# Side-chain replacements in a nanobody designed against integrase Int

The target was a bacterial protein annotated as integrase Int, possibly a single domain of it. The site comprised a helical face, neighbouring loops and adjacent strands. All structures and outcomes were computed: each verdict came from a structure prediction model's interface score, with no assay behind it.

Target sequence: MQFLMIISHDDSFRPTESLIENIHAWIVGMEQKGIRVYGNPLQPASDAVTVRIRNGEENIATGPFSDSKEQMCGYELIECKDLDEAVRLASKHPMAEAATIEVRPVWAQLAK

Starting nanobody (VHH, 112 residues): EVQLVESGGGLVQAGGSLRLSCVASGIDYDLENVAWYRQPPGNERDWVATIMGDEPYYADSVKGRFTVSRDNAKNTLYLQMNSLEPEDTATYYCWDYGKSIWGQGTLVTVSS

Here is the predicted structure of the unmutated complex.
């Protein structure tokens, strides 16, 4: 089953070199086990553009669509047995302690 | 097809310097998710250095001795290695951790 790890942080987040090293260690380890499918860091939420179409009209706005204090900063797509395993794997990612990870199951028919 | 090609490795005495290059080829490729790794003989691959945005990050073992830089016009990532030690002996790779693309590596041997 595939799961999306949605990684978010607030404005107080400051990455350290130790955190970066530990994230790379998680990535290499998960790649070697065939668990990590792919993932990327994202540019700051201030670089986002939000697109909506309402009543046939485009509503295009600078910034993220959510006013949440935590904004998405990266993602990891993983392949594992079930949600319990996905949560356990996400708990070992350094961003689980430094920030926040949401684990969302992917529908198998749409994962192509 | 995207390819990463490392160069600049060789034999150097302790205290010496080398400059490694990682050239990316392919249509519309960028180096945003490309990092330097190394694999010492008989060991696993270890993270060395990354640029995120315009900020460089280094593993503790190379901090102050290595400098990572990027020239987007030449589609090239560089690693300037100074004050080399025998412990720096390894095959050096660049890796696109977003697309999971490894280069073939360039061997650096530091003699005492």
């Amino acid at each position: 089953m595939q799961f999306l790890m949605i990684i978010s942080h607030d404005d107080s987040f400051r990455p350290t070199e130790s955190l970066i090293e530990n994230i790379h260690a998680w990535i290499v380890g998960m790649e070697q086990k065939g668990i990590r499918v792919y993932g990327n860091p994202l540019q700051p939420a201030s670089d986002a553009v939000t697109v909506r179409i309402r009543n046939g009209e485009e509503n295009i706005a600078t910034g993220p669509f959510s006013d949440s204090k935590e904004q998405m900063c990266g993602y990891e797509l993983i392949e594992c047995k079930d949600l319990d395993e996905a949560v356990r794997l996400a708990s070992k990612h350094p961003m689980a302690e430094a920030a926040t990870i949401e684990v969302r199951p992917v529908w198998a028919q749409l994962a192509k | 097809e995207v390819q990463l090609v490392e160069s600049g490795g060789g034999l150097v005495q302790a205290g010496g310097s080398l400059r490694l290059s990682c050239v990316a080829s392919g249509i519309d490729y960028d180096l945003e998710n490309v990092a330097w790794y190394r694999q010492p003989p008989g060991n696993e691959r270890d993270w060395v250095a990354t640029i995120m945005g315009d900020e460089p990050y280094y593993a503790d073992s190379v901090k102050g001795r290595f400098t990572v830089s990027r020239d987007n016009a030449k589609n090239t990532l560089y690693l300037q290695m100074n004050s080399l030690e025998p412990e720096d002996t390894a095959t050096y790779y660049c890796w696109d951790y977003g697309k999971s693309i490894w280069g073939q590596g360039t061997l650096v041997t530091v003699s005492s």

Numbering ran sequentially along each chain, not by an antibody scheme. The target's helical face presented Glu17, Ile20, Glu21, Ile23, His24, Ile27, Val28 and Glu31. Its strands supplied Tyr38 to Pro41 and Glu76, and its loops Pro15, Thr16 and Arg36. Every replacement was made in the binder, and each trial was compared with the parent sequence, the best design up to that point.

## Trial 1: p.Asn33Glu

The replacement p.Asn33Glu was far inferior by the score. In CDR1, Asn33 had hydrogen-bonded to target Asn40 and rested against Pro41, whereas the variant could not be placed reliably. Glutamate is longer, charged and unable to donate a hydrogen bond, any of which may have spoiled the fit.

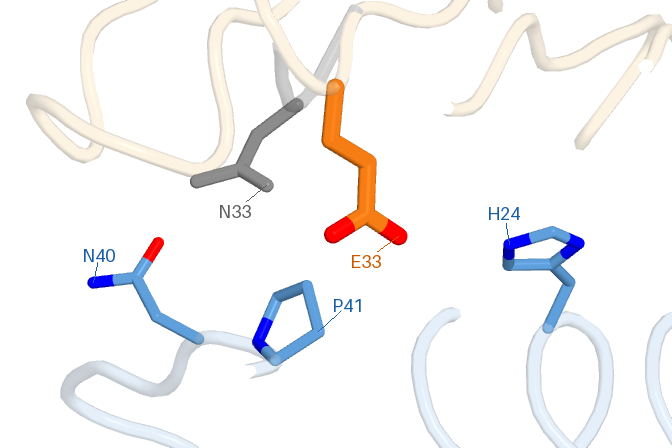
Close-up of p.Asn33Glu with target His24, Asn40 and Pro41, showing the old side chain in gray, the new in orange and target residues in blue. Throughout, dashed lines are the polar contacts of just the one model drawn; some don't hold up in repeat predictions, and the text doesn't count them.

## Trial 2: p.Ala59Gln and p.Gly98Tyr

Together, p.Ala59Gln and p.Gly98Tyr ranked far below the parent sequence. Ala59 in CDR2 had only grazed target Glu21, and Gly98 in CDR3 had lain lightly along target Arg36 and Tyr38 to Asn40. No dependable complex emerged. A tyrosine ring may have crowded the strand, although either replacement could have been responsible.

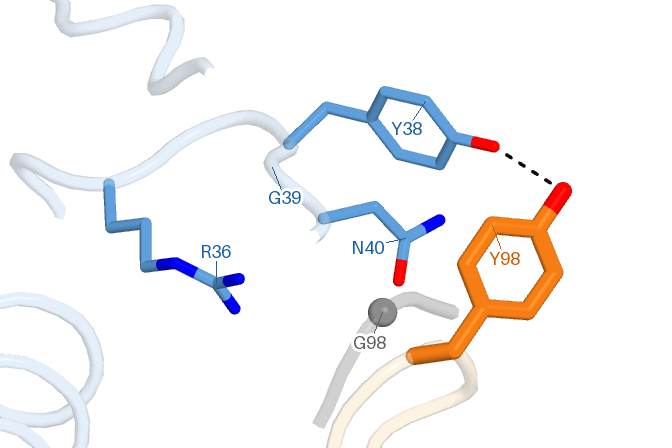
Close-up of p.Gly98Tyr with target Arg36, Tyr38, Gly39 and Asn40.

## Trial 3: p.Asn33Ser, p.Tyr57Thr, p.Trp95Met and p.Gly98Ser

Combining p.Asn33Ser, p.Tyr57Thr, p.Trp95Met and p.Gly98Ser gave a greatly inferior design. Tyr57 in CDR2 had covered target Glu17 and Ile20, while Trp95 in CDR3 had covered target Ile27, Val28 and Glu31. The variant's position was uncertain. Losing both aromatic side chains plausibly left the helix poorly covered, but the two serines could also have contributed.

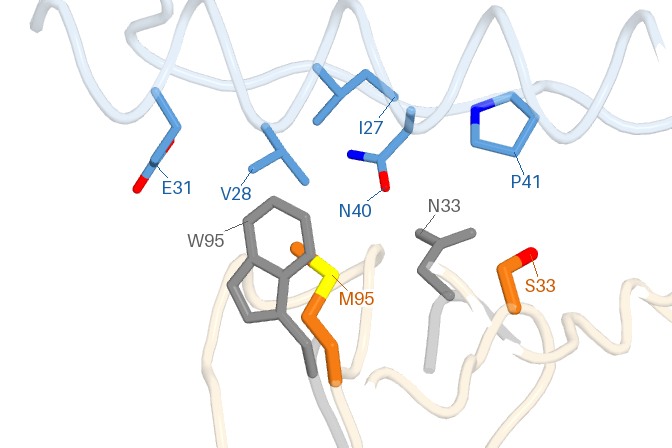
Close-up of p.Trp95Met and p.Asn33Ser, laid onto the parent's pose, with target Ile27, Val28, Glu31, Asn40 and Pro41.

## Trial 4: p.Tyr97Arg and p.Gly98Ala

The score fell steeply with p.Tyr97Arg and p.Gly98Ala. Tyr97 in CDR3 had nestled among target His24, Ile27 and Pro41, its backbone hydrogen-bonded to target Arg36. The variant had no convincing orientation. Flexible, charged arginine probably suited this largely nonpolar patch poorly, though the methyl group added at position 98 was not tested separately.

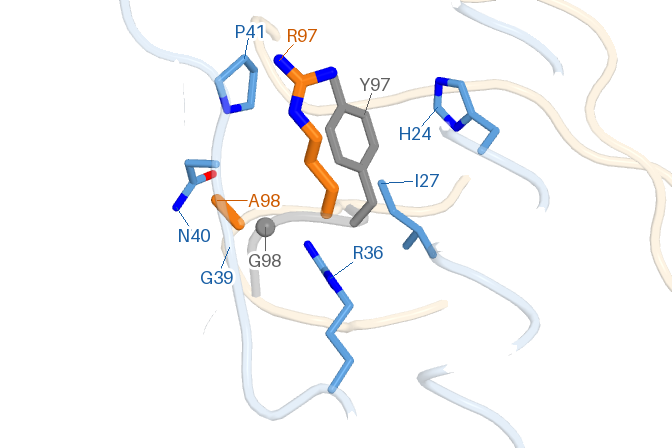
Close-up of p.Tyr97Arg and p.Gly98Ala, laid onto the parent's pose, with target His24, Ile27, Arg36 and Gly39 to Pro41.

## Trial 5: p.Tyr57Phe and p.Tyr58Leu

The CDR2 pair p.Tyr57Phe and p.Tyr58Leu proved far superior by the score and was carried forward. Phe57 kept tyrosine's contacts with target Glu17 and Ile20 and added Pro15 and Thr16. Leu58 merely brushed target Glu17, losing the backbone hydrogen bond of Tyr58.

Elsewhere, binder Trp47, Thr50 and Trp95 gained packing against target Glu17, Ile20 and His24, respectively. Binder Asn33 lost its bond to target Asn40, and binder Tyr37 lost both its bond to His24 and its contact with Val28. Removing the hydroxyl may have let ring 57 settle against the loop, but neither replacement was isolated.

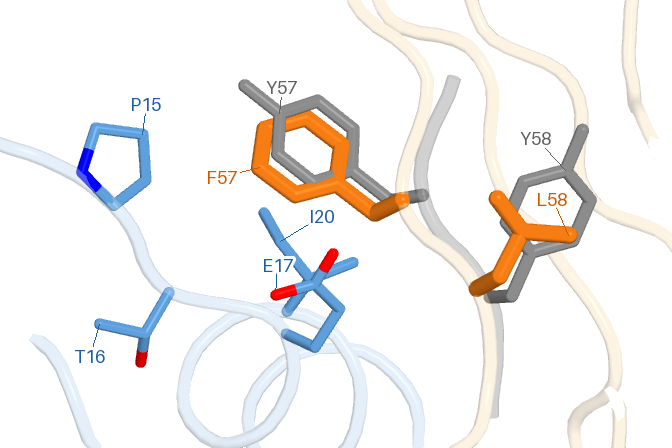
Close-up of p.Tyr57Phe and p.Tyr58Leu with target Pro15, Thr16, Glu17 and Ile20.

## Trial 6: p.Pro56Phe

With p.Pro56Phe the score was essentially unchanged, and the parent sequence was kept. Pro56 in CDR2 had skimmed target Glu17, while Phe56 made no lasting contact, so the ring apparently had nothing to cover. New contacts of binder Trp95 and Ser100 with target Glu31, and a hydrogen bond from Ser100 to target Arg36, brought no net gain.

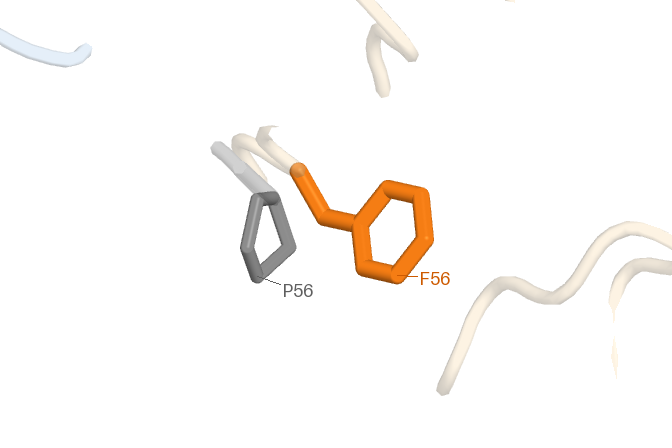
Close-up of p.Pro56Phe, with no target residue near enough to be drawn.

## Trial 7: p.Thr50Ala and p.Ser100Phe

A design bearing p.Thr50Ala and p.Ser100Phe was markedly inferior. Thr50 in CDR2 had lain against target Ile20 and His24 and hydrogen-bonded to the latter, while Ser100 in CDR3 had bonded to target Glu31. Both hydroxyls were removed, and no trustworthy arrangement was found. Either loss, or the bulk of phenylalanine, could have accounted for this.

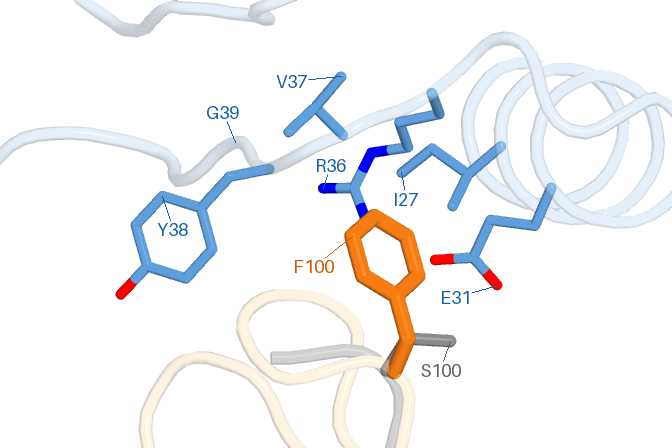
Close-up of p.Ser100Phe, laid onto the parent's pose, with target Ile27, Glu31 and Arg36 to Gly39.

## Trial 8: p.Phe57Asn

On its own, p.Phe57Asn was inferior by a wide margin. Phe57 had spanned target Pro15, Thr16, Glu17 and Ile20, and without it the model could not settle on a complex. A small polar amide presumably could not replace the broad nonpolar face of the ring.

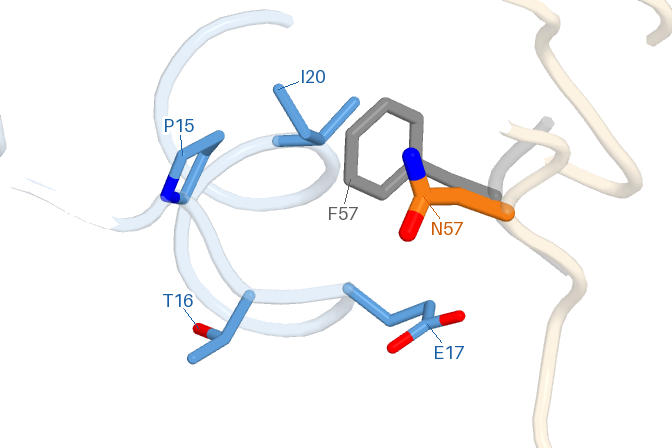
Close-up of p.Phe57Asn, laid onto the parent's pose, with target Pro15, Thr16, Glu17 and Ile20.

## Trial 9: p.Asn33Pro, p.Phe57Tyr, p.Tyr97Phe and p.Ser100Gln

The set p.Asn33Pro, p.Phe57Tyr, p.Tyr97Phe and p.Ser100Gln scored far worse than the parent sequence. The original residues had engaged target Pro41, the Pro15 loop, His24 and Glu31, respectively, and the variant's placement was unreliable. Proline may have distorted CDR1, or glutamine may have overshot Glu31, but the four effects were inseparable.

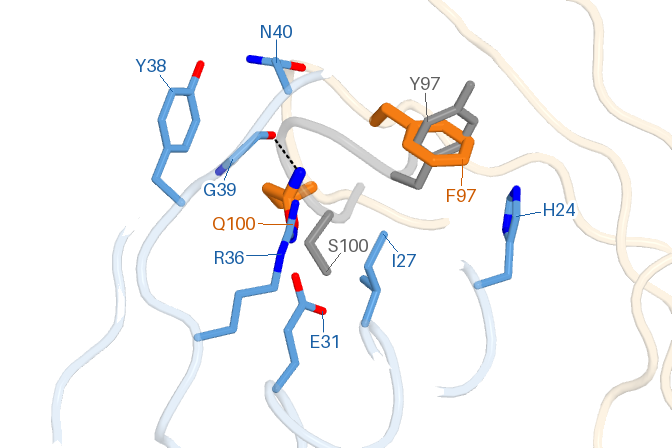
Close-up of p.Tyr97Phe and p.Ser100Gln with target His24, Ile27, Glu31, Arg36 and Tyr38 to Asn40.

## Trial 10: p.Thr50Val, p.Phe57Tyr, p.Lys99Arg and p.Ser100Gln

Introducing p.Thr50Val, p.Phe57Tyr, p.Lys99Arg and p.Ser100Gln made the design much inferior by the score. Valine kept threonine's shape but lacked the hydroxyl for bonding to target His24, and arginine replaced a CDR3 lysine that had leaned on target Tyr38. No credible docking resulted. Tyr57 and Gln100 had also appeared in trial 9, making them suspects without establishing a cause.

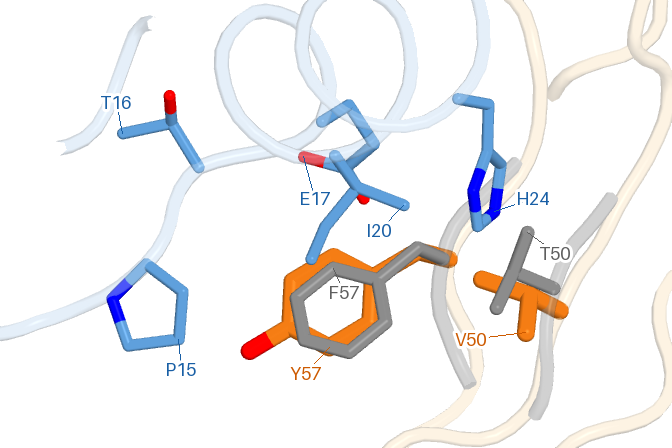
Close-up of p.Phe57Tyr and p.Thr50Val, laid onto the parent's pose, with target Pro15 to Glu17, Ile20 and His24.

## Trial 11: p.Tyr97Trp

The single replacement p.Tyr97Trp was superior by the score and entered the parent sequence. Tyr97 had contacted target His24 and Pro41, with a backbone hydrogen bond to Arg36. Trp97 preserved all three interactions and also reached target Ile23 and Ile27, while binder Ser100 gained packing against target Glu31. The larger indole probably filled the space between helix and strand more completely.

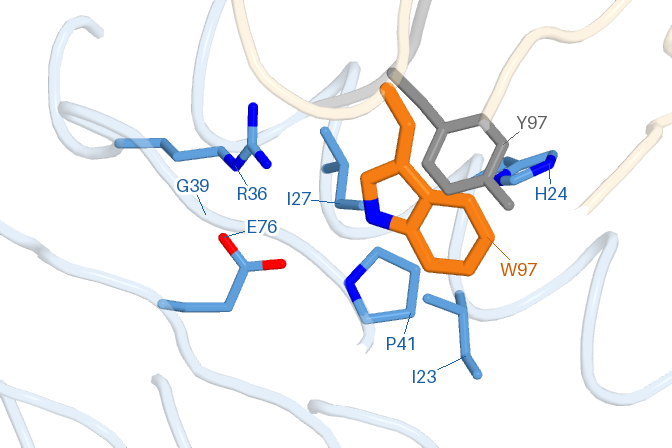
Close-up of p.Tyr97Trp with target Ile23, His24, Ile27, Arg36, Gly39, Pro41 and Glu76.

## Trial 12: p.Thr50Asp

A large drop in the score followed p.Thr50Asp. Thr50 had offered packing to target Ile20 and a hydrogen bond to His24, whereas the variant had no well-defined binding mode. Aspartate can accept hydrogen bonds, but burying its charge beside an isoleucine was probably costly.

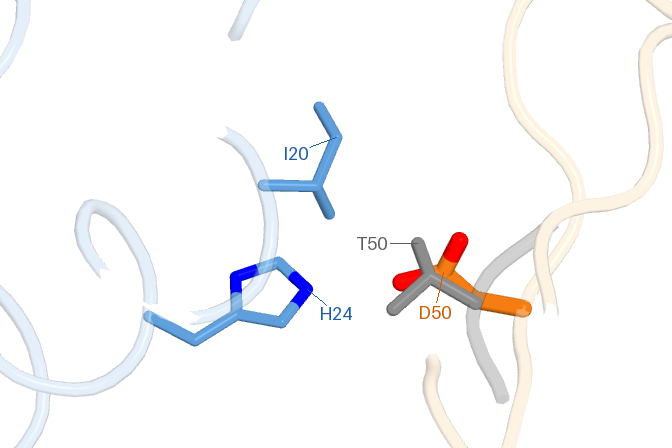
Close-up of p.Thr50Asp, laid onto the parent's pose, with target Ile20 and His24.

## Trial 13: p.Asn33Arg

By the score, p.Asn33Arg was far inferior. In the parent sequence, Asn33 rested only on target Pro41. Arg33 retained that contact and added both packing and a hydrogen bond with target Asn40. These richer contacts did not explain the decline, although a long, charged side chain may have been hard to accommodate.

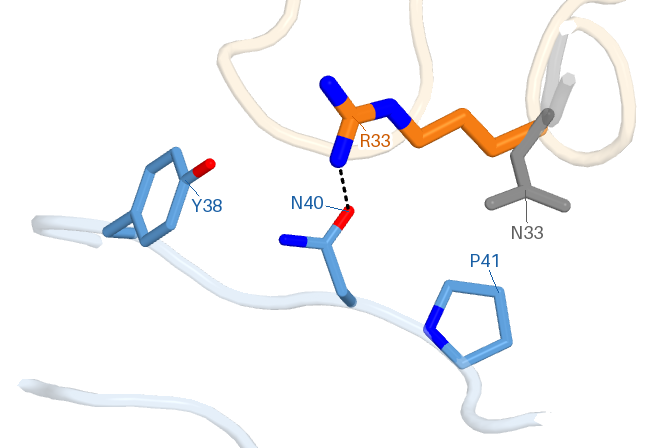
Close-up of p.Asn33Arg with target Tyr38, Asn40 and Pro41.

## Trial 14: p.Asn33Trp

The p.Asn33Trp variant fell well short of the parent sequence. Asparagine's contact with target Pro41 gave way to an uncertain complex. Acidic, basic and aromatic replacements had now each fared badly here, and all were larger than asparagine, which suggested limited room.

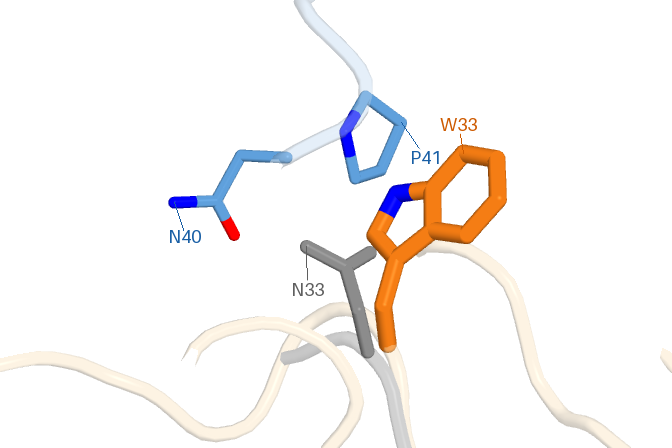
Close-up of p.Asn33Trp with target Asn40 and Pro41.

## Trial 15: p.Glu32Leu, p.Glu55Met, p.Leu58Tyr and p.Lys99Gly

Jointly, p.Glu32Leu, p.Glu55Met, p.Leu58Tyr and p.Lys99Gly yielded a superior design, and all were carried forward. Positions 32 in CDR1 and 55 in CDR2 made no sustained target contact before or after. Tyr58 recovered the backbone hydrogen bond to target Glu17, and binder Asn33 regained its bond to target Asn40. Gly99 exchanged lysine's packing against target Tyr38 for glancing contacts with Glu31, Arg36 and Tyr38.

The restored bonds, a more pliable CDR3 or less negative charge near an acidic helix could each have helped. Leu58 was evidently dispensable, which pointed indirectly to Phe57 as the source of the gain in trial 5.

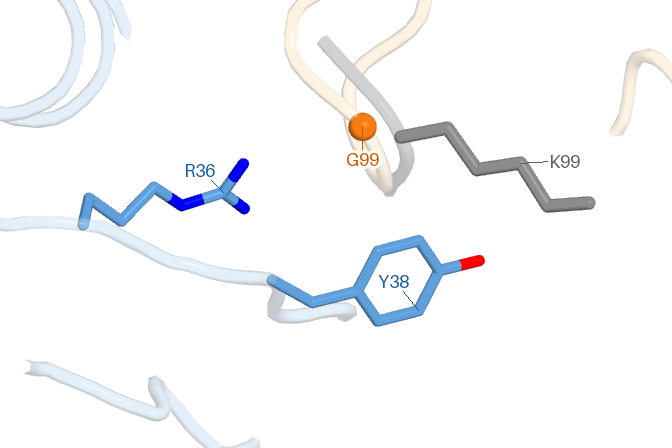
Close-up of p.Lys99Gly with target Arg36 and Tyr38.

## Trial 16: p.Thr50Arg and p.Trp95Phe

Pairing p.Thr50Arg with p.Trp95Phe left the design far inferior by the score. Thr50 had engaged target Ile20 and His24, and Trp95 had covered target His24, Ile27 and Val28. The variant could not be positioned with confidence. Arginine may have crowded the helix, or the smaller ring may have covered too little of it.

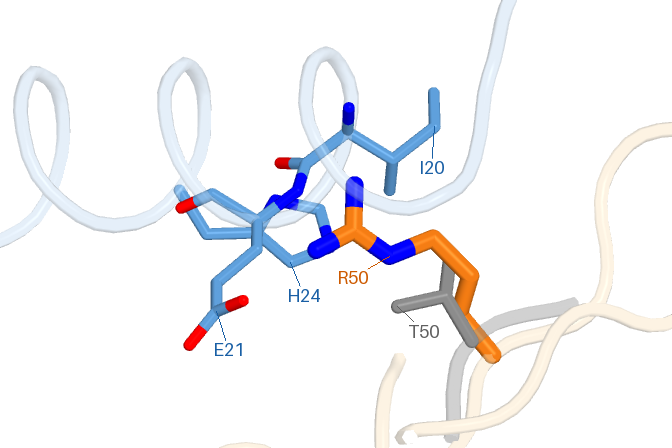
Close-up of p.Thr50Arg, laid onto the parent's pose, with target Ile20, Glu21 and His24.

## The best design

The design from trial 15 was the best overall, far superior to the start by the score, with a confidently predicted interface. It carried p.Glu32Leu, p.Glu55Met, p.Tyr57Phe, p.Tyr97Trp and p.Lys99Gly, position 58 having returned to tyrosine.

Final sequence: EVQLVESGGGLVQAGGSLRLSCVASGIDYDLLNVAWYRQPPGNERDWVATIMGDMPFYADSVKGRFTVSRDNAKNTLYLQMNSLEPEDTATYYCWDWGGSIWGQGTLVTVSS

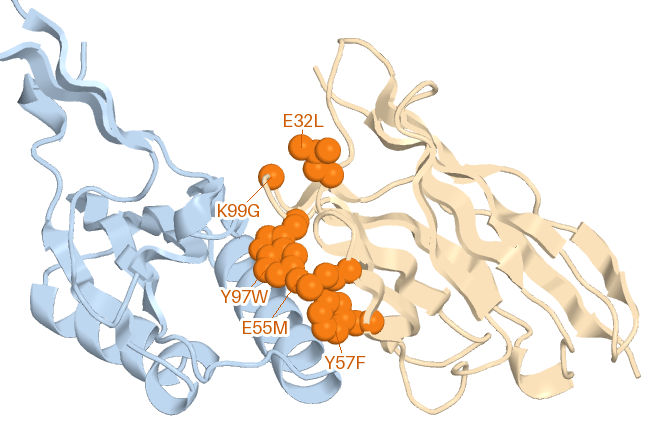
The whole final complex, with the target in pale blue, the binder in pale orange and side chains differing from the start as orange spheres.

## What the predictions favored at this site

The predictions favored aromatic cover along the target helix. Binder Phe57 lay over target Pro15 to Glu17 and Ile20, Trp95 over His24, Ile27 and Val28, and Trp97 between His24, Ile27 and Pro41. From the framework, Trp47 met target Glu17 and Glu21, and Trp102 met Val28.

Compact, neutral side chains suited the polar contacts, with binder Asn33 bonding to target Asn40 and Thr50 to His24. Target Glu17 took a salt bridge from binder Lys63 and a backbone bond from Tyr58, while target Pro41 also supported binder Met52. Binder Gly98 made backbone hydrogen bonds with target Arg36 and Gly39, and Ser100 sat against Glu31. Keeping these two small seemed prudent, although they, like Trp95, were only replaced in combinations.

The clearest things to avoid were larger or charged residues at binder position 33, aspartate at 50 and a small polar residue at 57. In these predictions, aromatic bulk helped where it had nonpolar target surface to cover, as at 97, and brought no gain where it missed the target, as at 56.